A binder for this site on THAP domain-containing protein 4, from Anthophila, has to meet a chemically mixed surface. Aromatic and aliphatic side chains lie among threonines, histidines and charged groups, across both strands and loops. Covering the nonpolar parts releases water, but any polar group buried along with them needs a new hydrogen-bond partner.

The target sequence, which may be one domain of the protein, is: MKKLTMHEAIKPLAWLKGIWKTRENCPGNGKFPTITPFEYHEEMNWYSIGQPILNYVAKSWDAETKKPLHYEMGFLKIIPDTNKIHLLLSHNFGVTTIEEGTFEDKIIKLRSTNITRPTKGASSHKVIKIQREFKLIENCLQHKLYMATENTPELHEHLCAVYIRKDDA

The starting design is a nanobody of 114 residues: DVQLQESGGGLVQAGGSLRLSCAASGSIDSALEVGWWRQAPGKEREFVARILSSGTKELADSVKGRFTISIDSAENTLALQMNRLKPEDTAVYYCFAFLYFEYWGQGTQVTVSS

A model of the two together, with the target as the first chain:
Amino acid sequence: MKKLTMHEAIKPLAWLKGIWKTRENCPGNGKFPTITPFEYHEEMNWYSIGQPILNYVAKSWDAETKKPLHYEMGFLKIIPDTNKIHLLLSHNFGVTTIEEGTFEDKIIKLRSTNITRPTKGASSHKVIKIQREFKLIENCLQHKLYMATENTPELHEHLCAVYIRKDDA
Amino acid sequence: DVQLQESGGGLVQAGGSLRLSCAASGSIDSALEVGWWRQAPGKEREFVARILSSGTKELADSVKGRFTISIDSAENTLALQMNRLKPEDTAVYYCFAFLYFEYWGQGTQVTVSS
Repeated sequence: MKKLTMHEAIKPLAWLKGIWKTRENCPGNGKFPTITPFEYHEEMNWYSIGQPILNYVAKSWDAETKKPLHYEMGFLKIIPDTNKIHLLLSHNFGVTTIEEGTFEDKIIKLRSTNITRPTKGASSHKVIKIQREFKLIENCLQHKLYMATENTPELHEHLCAVYIRKDDA
Repeated sequence: DVQLQESGGGLVQAGGSLRLSCAASGSIDSALEVGWWRQAPGKEREFVARILSSGTKELADSVKGRFTISIDSAENTLALQMNRLKPEDTAVYYCFAFLYFEYWGQGTQVTVSS
């Protein structure tokens, strides 16, 4: 079952389907008020198995050191007969998120409506808000992510990268 | 989730030394950045020292030459060696890690008397 037909309900987002990777000479940029700016590479895979969803897996690594940074995975769905979308994710740092938003043309905008972590409360600060945008521009995918935390409560741009599609991946 | 716990604070005379330690429940080798910040009474929290994912170490100008930051990967701990302490170093010192989100310890008090 290597090639499954994309479900009709998710076809408005067919442009997102595929494996996307930052180019070697054009890494993504990360920043936040409490850290030194950094560069990263990321590979993301948006794929269908015939259900009315897109599956999503993304992994990133430091551009200089190649150390793994972040993994996230989950599901994107369109609310029937609307342009509204839900993105449900698990993150390898033990956080789950529900992000809700819309798509128009080849732009997806999402904001967190739930951020959940295990009930262990030893950490003093946690993420309180995520917003992101996926935008297709001339066959390149752009992803921007904004974040706020309890200690840094104003929303700040955290991640920005541009990806190219890989065939047959 | 990452938990951070500081130790090693206390009262010391000017010119003395202290070593702060921060135990982490998750691997700090995976962090984009680990470090120490401090907050004096009535002031905003300020940067003290950090180690980047590359291994590069950065210290605030006010502590260069006096403080040293290190990671013990086997013990999964972050340390701050503080030498030639001054009354101006009096503050609550916080351990900090950034993996995907900010993580802060509870803080440990350092008091430097003249």

Numbering runs sequentially along each chain and follows no antibody scheme. All structures and binding outcomes here come from computation, and none has been measured. Each step makes substitutions in the baseline, the best design up to that point.

The first step is E102S, in the binder's CDR3. The glutamate lies against target F32, T34 and T149 and hydrogen-bonds to T34, T149 and T152. The variant is predicted to bind far more weakly, and the starting design remains the baseline. No reliable pose emerges, but serine is probably too short to reach the threonines that the carboxylate engages.

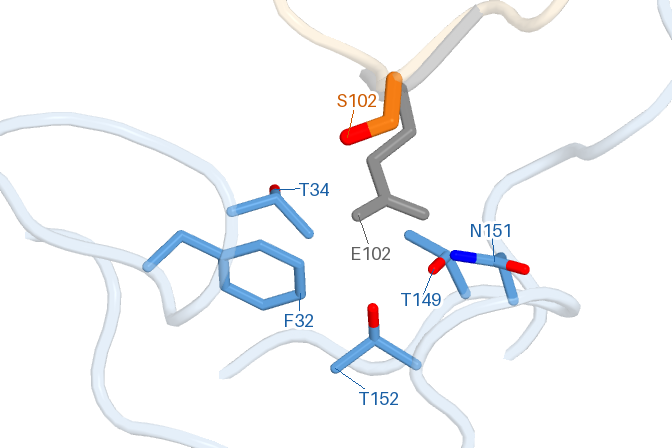
E102S, laid onto the earlier design's pose near target F32, T34, T149 and T152, with the old side chain gray, the new one orange and target residues blue. Dashes in these pictures mark polar contacts in a single prediction; the description keeps to bonds found in a majority of the models.

Next comes F98T+L99R, also in CDR3. Binder F98 rests among target F32, I35, M147 and H158, and binder L99 touches target F93. The pair is inferior by the score and is dropped. Its placement on the target is uncertain. Removing a ring and adding a charge could each be costly on a largely nonpolar patch.

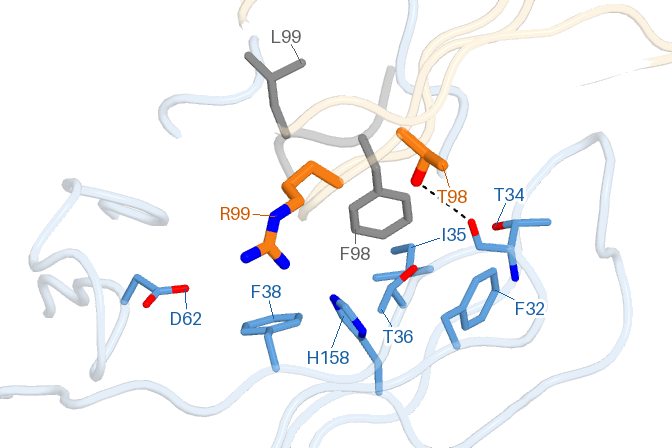
F98T+L99R, with target F32, I35, F38 and H158.

S53E+Y103I changes CDR2 and CDR3 together. Binder S53 hydrogen-bonds to target D62 and, through the backbone, to K67, while binder Y103 only grazes target F93 and S123. Predicted binding is much weaker, so neither is kept. Repulsion between the new glutamate and target D62 is plausible, though there is no dependable structure to show it and the isoleucine may contribute.

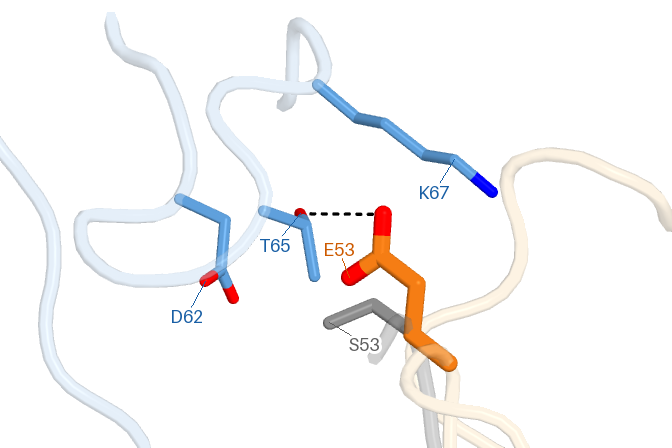
S53E, with target D62, T65 and K67.

In L32F+E102L, the CDR1 leucine being replaced contacts target F38 and L69, and the glutamate is the one bonded to the target threonines. This variant is far inferior by the score and is discarded. It settles into no trustworthy pose. A leucine side chain cannot hydrogen-bond, which fits the result with serine at 102, and the effect of the larger residue at binder position 32 stays unknown.

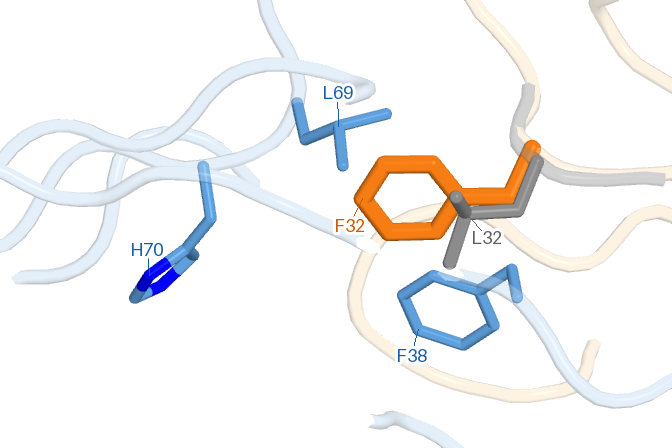
L32F, laid onto the earlier design's pose, with target F38, L69 and H70.

E33T+F98H alters both binder residues that flank a part of target I35. In CDR1, E33 touches it and hydrogen-bonds to the backbone of target T36, while F98 meets it from CDR3. The combination is predicted to bind much more weakly and is set aside. The model cannot place it with confidence. Threonine may lack the reach of glutamate, and histidine offers less nonpolar surface than phenylalanine.

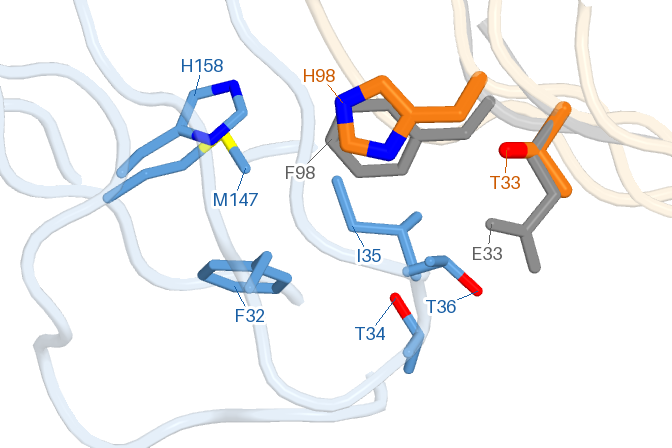
E33T+F98H, with target F32, I35, T36, M147 and H158.

The following step, Y100H+Y103G, replaces the CDR3 tyrosines. Binder Y100 lies on target H70 and F93, and Y103 makes only its glancing contacts. The score is essentially unchanged, and the baseline stands. The new histidine stays on target F93 and hydrogen-bonds to the backbone of L69, while the glycine has no lasting contact. It appears that a smaller polar ring can serve at 100 and that the side chain at 103 adds little, unless their effects cancel.

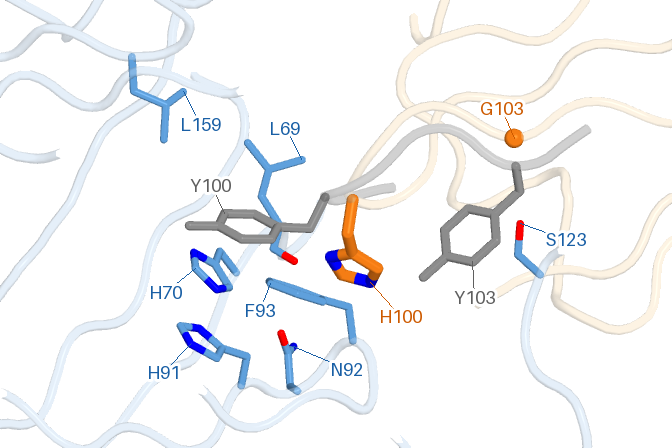
Y100H+Y103G, with target L69, H70, F93 and S123.

E33Q+T56R exchanges the acid beside target I35 and T36 for its amide, and replaces a CDR2 threonine that has no persistent contact with the target. The result is far superior by the score and becomes the baseline. Binder Q33 keeps the hydrogen bond to the T36 backbone and now rests against both I35 and T36. Nearby, binder R50 gains contact with target I35, and binder E58 hydrogen-bonds to T36. A neutral amide should be cheaper to bury than a carboxylate. However, although R56 stays clear of the target, it also makes the binder more positive, so the credit belongs to the pair.

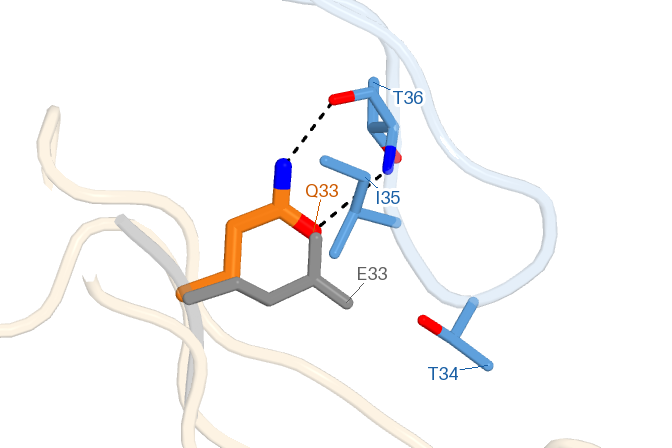
E33Q, with target T34, I35 and T36.

F98Y adds a hydroxyl to the ring that sits among target F32, I35, M147 and H158. The variant is predicted to bind more tightly and is carried forward. The tyrosine contacts target I35, F38 and H158, no longer touches F32 or M147, and hydrogen-bonds to H158. Binder L99 and Y100 gain contact with target L69, while binder S53 loses its bond to D62. This substitution earns the gain alone, probably by combining aromatic packing with a hydroxyl that finds a partner.

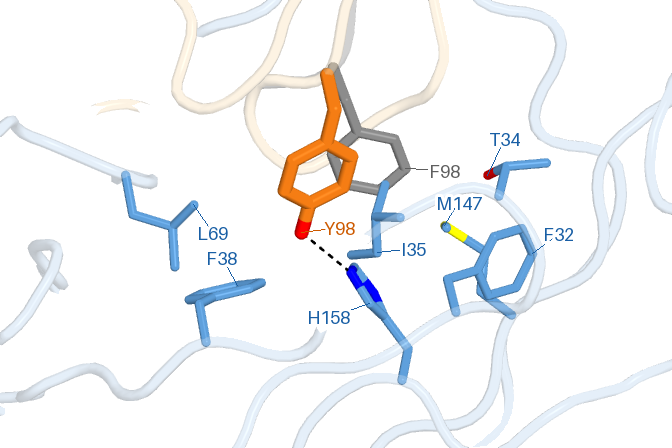
F98Y, with target F32, I35, F38, M147 and H158.

Y98F+L99Q removes that hydroxyl from beside target H158 and puts an amide in place of the leucine lying on target L69 and F93. By the score it is inferior, and the baseline is retained. The phenylalanine returns to its earlier contacts and has no hydrogen bond to H158. Binder Q99 bonds to the backbone of target P68 and L69 while still touching F93. Given the previous step, losing the tyrosine is the likelier cause.

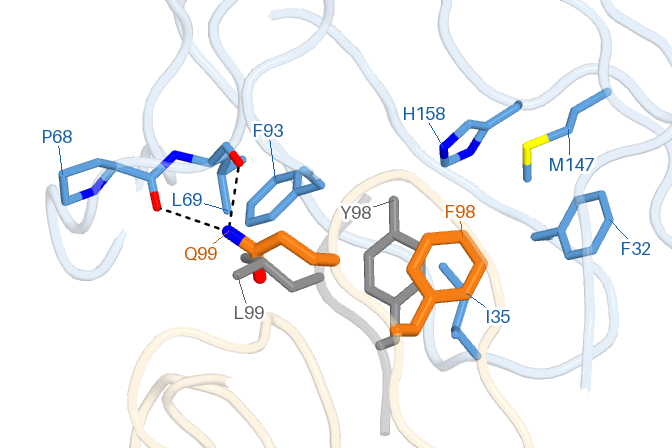
Y98F+L99Q, with target I35, P68, L69, F93 and H158.

Y100K+E102Q follows. In this baseline, binder Y100 spreads over target L69, H70, F93, H158 and L159, and E102 retains its bonds to the threonines. The variant is predicted to bind far more weakly and is not adopted. The lysine hydrogen-bonds to target H70 and forms a salt bridge with E72, but also comes close to the positive R132. The glutamine bonds to target T34 and loses T149 and T152. Either change could be responsible, and a new salt bridge evidently does not ensure a net gain.

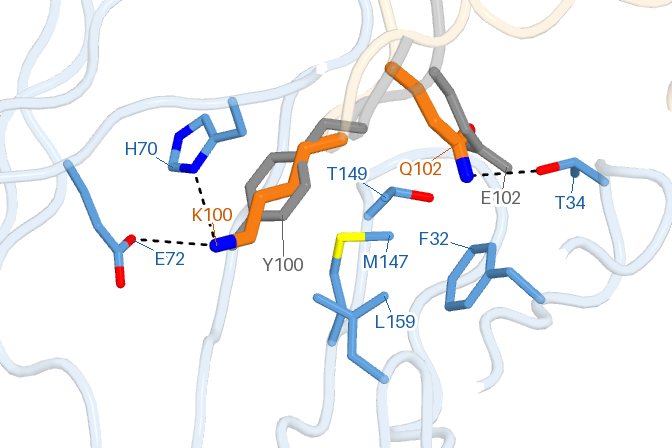
Y100K+E102Q, with target T34, H70, E72, T149 and L159.

S54N+L99Q lengthens a CDR2 serine that just brushes target E64 and T65, and again replaces the leucine on target L69 and F93. This design is superior by the score and takes over as the baseline. Binder N54 lies against target E64 and hydrogen-bonds to it. Binder Q99 bonds to the backbone of P68 and L69 and keeps F93, while binder Y98 gains target L69 and binder F101 gains H91. Both amides seem to satisfy polar groups that their predecessors left unengaged, though their shares cannot be separated.

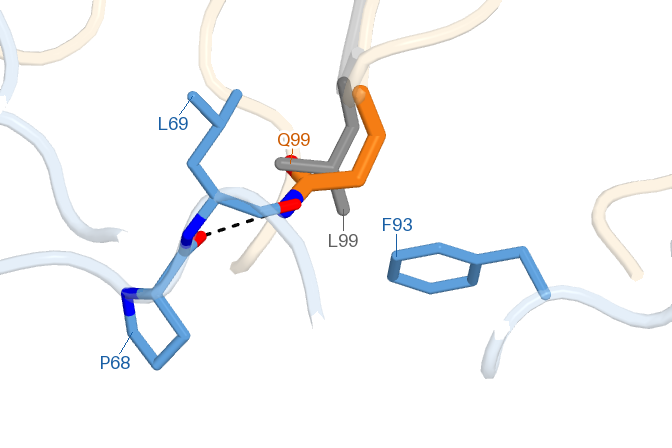
L99Q, with target P68, L69 and F93.

Y100V replaces a ring that now contacts target L69, H70 and L159 and hydrogen-bonds to E72. Predicted binding is much weaker, and the tyrosine stays. Valine touches target H70 and F93 but loses L69, L159 and the bond to E72. Its binder neighbors Y98, Q99 and F101 each give up a contact as well. Since histidine was tolerated here, the position probably favors a flat ring with a polar group over a short, branched hydrocarbon.

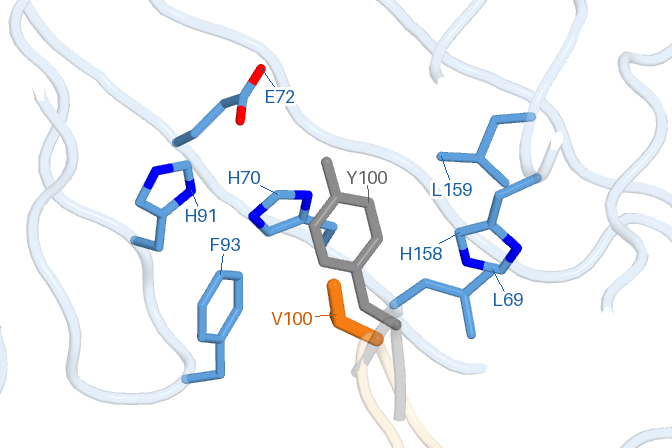
Y100V, with target L69, H70, E72, F93 and L159.

Q33Y+R50Q changes binder residues in CDR1 and CDR2 that each contact target I35 and hydrogen-bond to T36. The pair is far inferior by the score and is rejected. No convincing complex is obtained, so the cause is unsettled. Tyrosine may crowd the target loop, or glutamine may fall short of where arginine reaches.

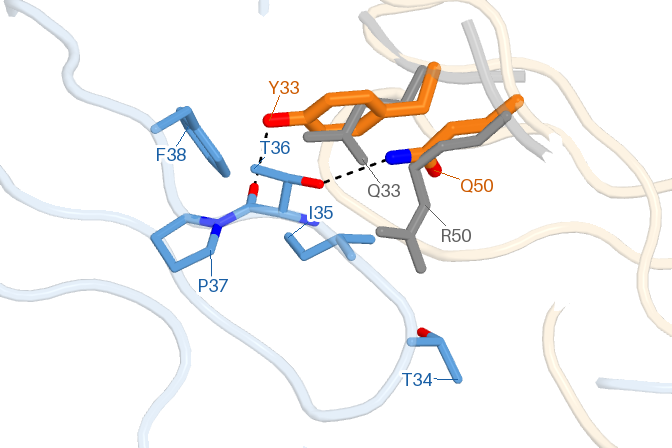
Q33Y+R50Q, with target T34, I35, T36 and P37.

V34I enlarges a CDR1 side chain that has no stable contact with the target. Predicted binding is about the same, and the baseline keeps valine. Isoleucine also stays out of the interface. Elsewhere, binder E58 gains contact with target T36 and binder Q3 loses G121, with no evident net effect.

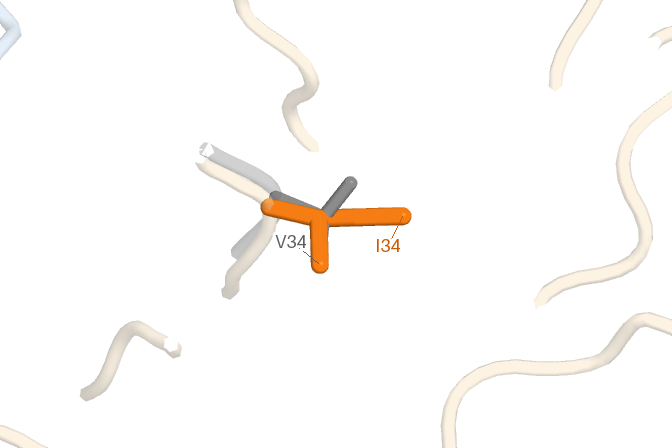
V34I, with no target residue near enough to be drawn.

In S53I+Y98H, the serine has a backbone hydrogen bond to target K67, and the tyrosine contacts target I35, F38, L69 and H158 and bonds to H158. The variant is predicted to bind far more weakly, leaving the baseline in place. Isoleucine keeps the backbone bond and presses against target D62 and K67. Histidine still bonds to H158 and touches I35, but loses F38 and L69. The hydrogen bond may be insufficient without the larger ring's packing, although covering charged target residues with isoleucine could also be costly.

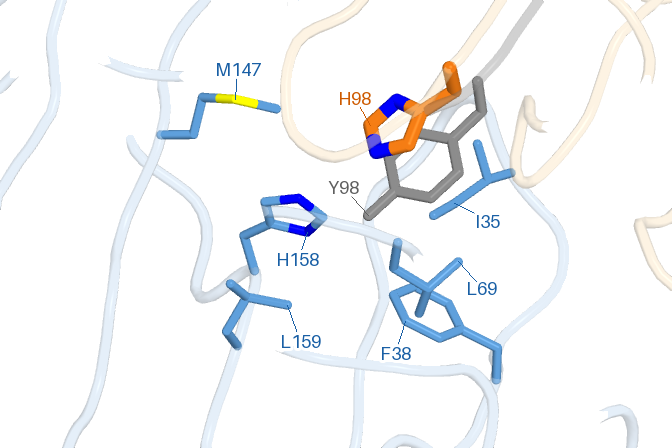
Y98H, with target I35, F38, L69 and H158.

Y98F+Q99L restores the starting residues where the binder now hydrogen-bonds to target H158 and to the backbone of P68 and L69. It proves inferior by the score and is not kept. Phenylalanine contacts target I35, M147 and H158, leucine touches F93, and those hydrogen bonds disappear. This agrees with the preference for tyrosine at 98 but does not isolate the value of glutamine at 99.

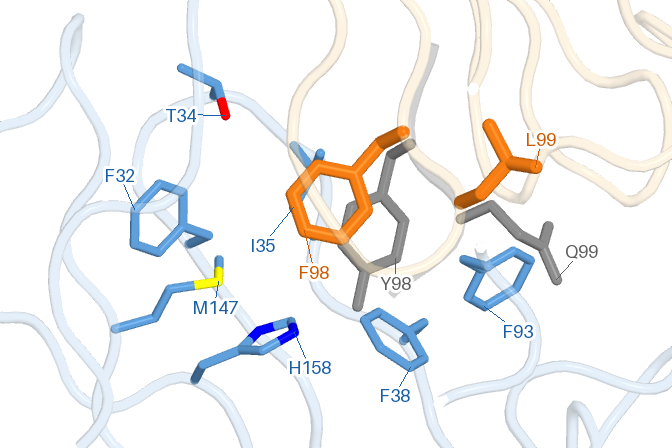
Y98F+Q99L, with target I35, F38, F93, M147 and H158.

E102S is then made in the current baseline, where the glutamate still lies on target F32 and bonds to T34, T149 and T152. Once again the variant is predicted to bind far more weakly, and glutamate is retained. This time the model shows the serine merely skimming target F32, T34, H125 and M147, without the threonine bonds. Binder Q99 also loses its bond to the L69 backbone. The gains made elsewhere apparently cannot replace a long hydrogen-bond acceptor here.

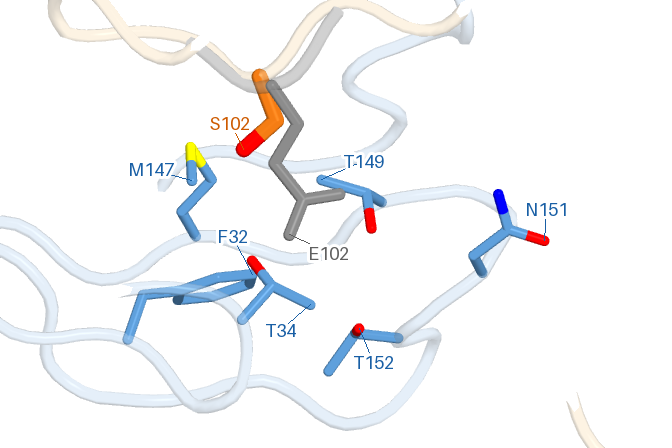
E102S, with target F32, T34, T149 and T152.

The best design overall carries E33Q+S54N+T56R+F98Y+L99Q. It is far superior to the starting design by the score, and its interface is predicted with confidence.

Its sequence is: DVQLQESGGGLVQAGGSLRLSCAASGSIDSALQVGWWRQAPGKEREFVARILSNGRKELADSVKGRFTISIDSAENTLALQMNRLKPEDTAVYYCFAYQYFEYWGQGTQVTVSS

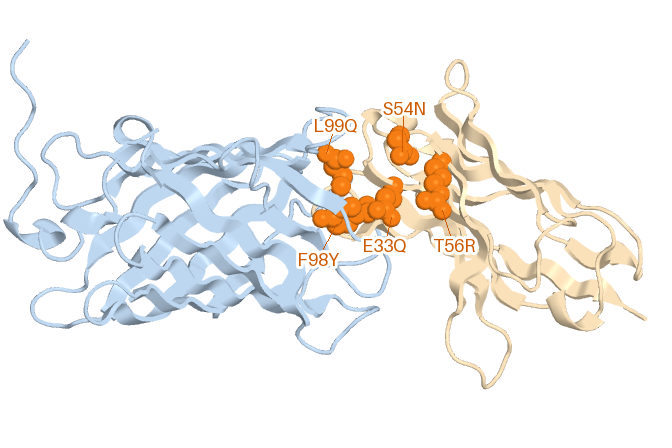
The whole final complex, with the target pale blue, the binder pale orange and the side chains that differ from the start as orange spheres.

The predictions favor a binder whose CDR3 combines aromatic packing with well-placed polar groups. The firmest preferences come from single substitutions: glutamate at binder position 102 to engage target T34, T149 and T152; tyrosine at 98 to cover I35, F38 and L69 while bonding to H158; and tyrosine at 100 beside H70 and E72, where histidine may also serve. Binder F101 fills a largely nonpolar patch around target V95, V127, I130 and M147, though it is never varied.

Around this core, the favored design uses neutral amides, at binder position 33 against target I35 and T36, at 54 against E64, and at 99 against the backbone of P68 and L69. It also keeps R50 beside target T36 and carries R56 away from the interface. The evidence for all of these comes only from paired substitutions. Binder positions 34 and 103 appear more permissive.

The changes most clearly disfavored are shortening the side chain at 102, removing the hydroxyl at 98 and replacing the ring at 100 with a small aliphatic group. Paired results also caution against leucine or glutamine at 102, smaller residues at 98, lysine at 100, threonine or tyrosine at 33, and an acidic or bulky residue at 53, next to target D62.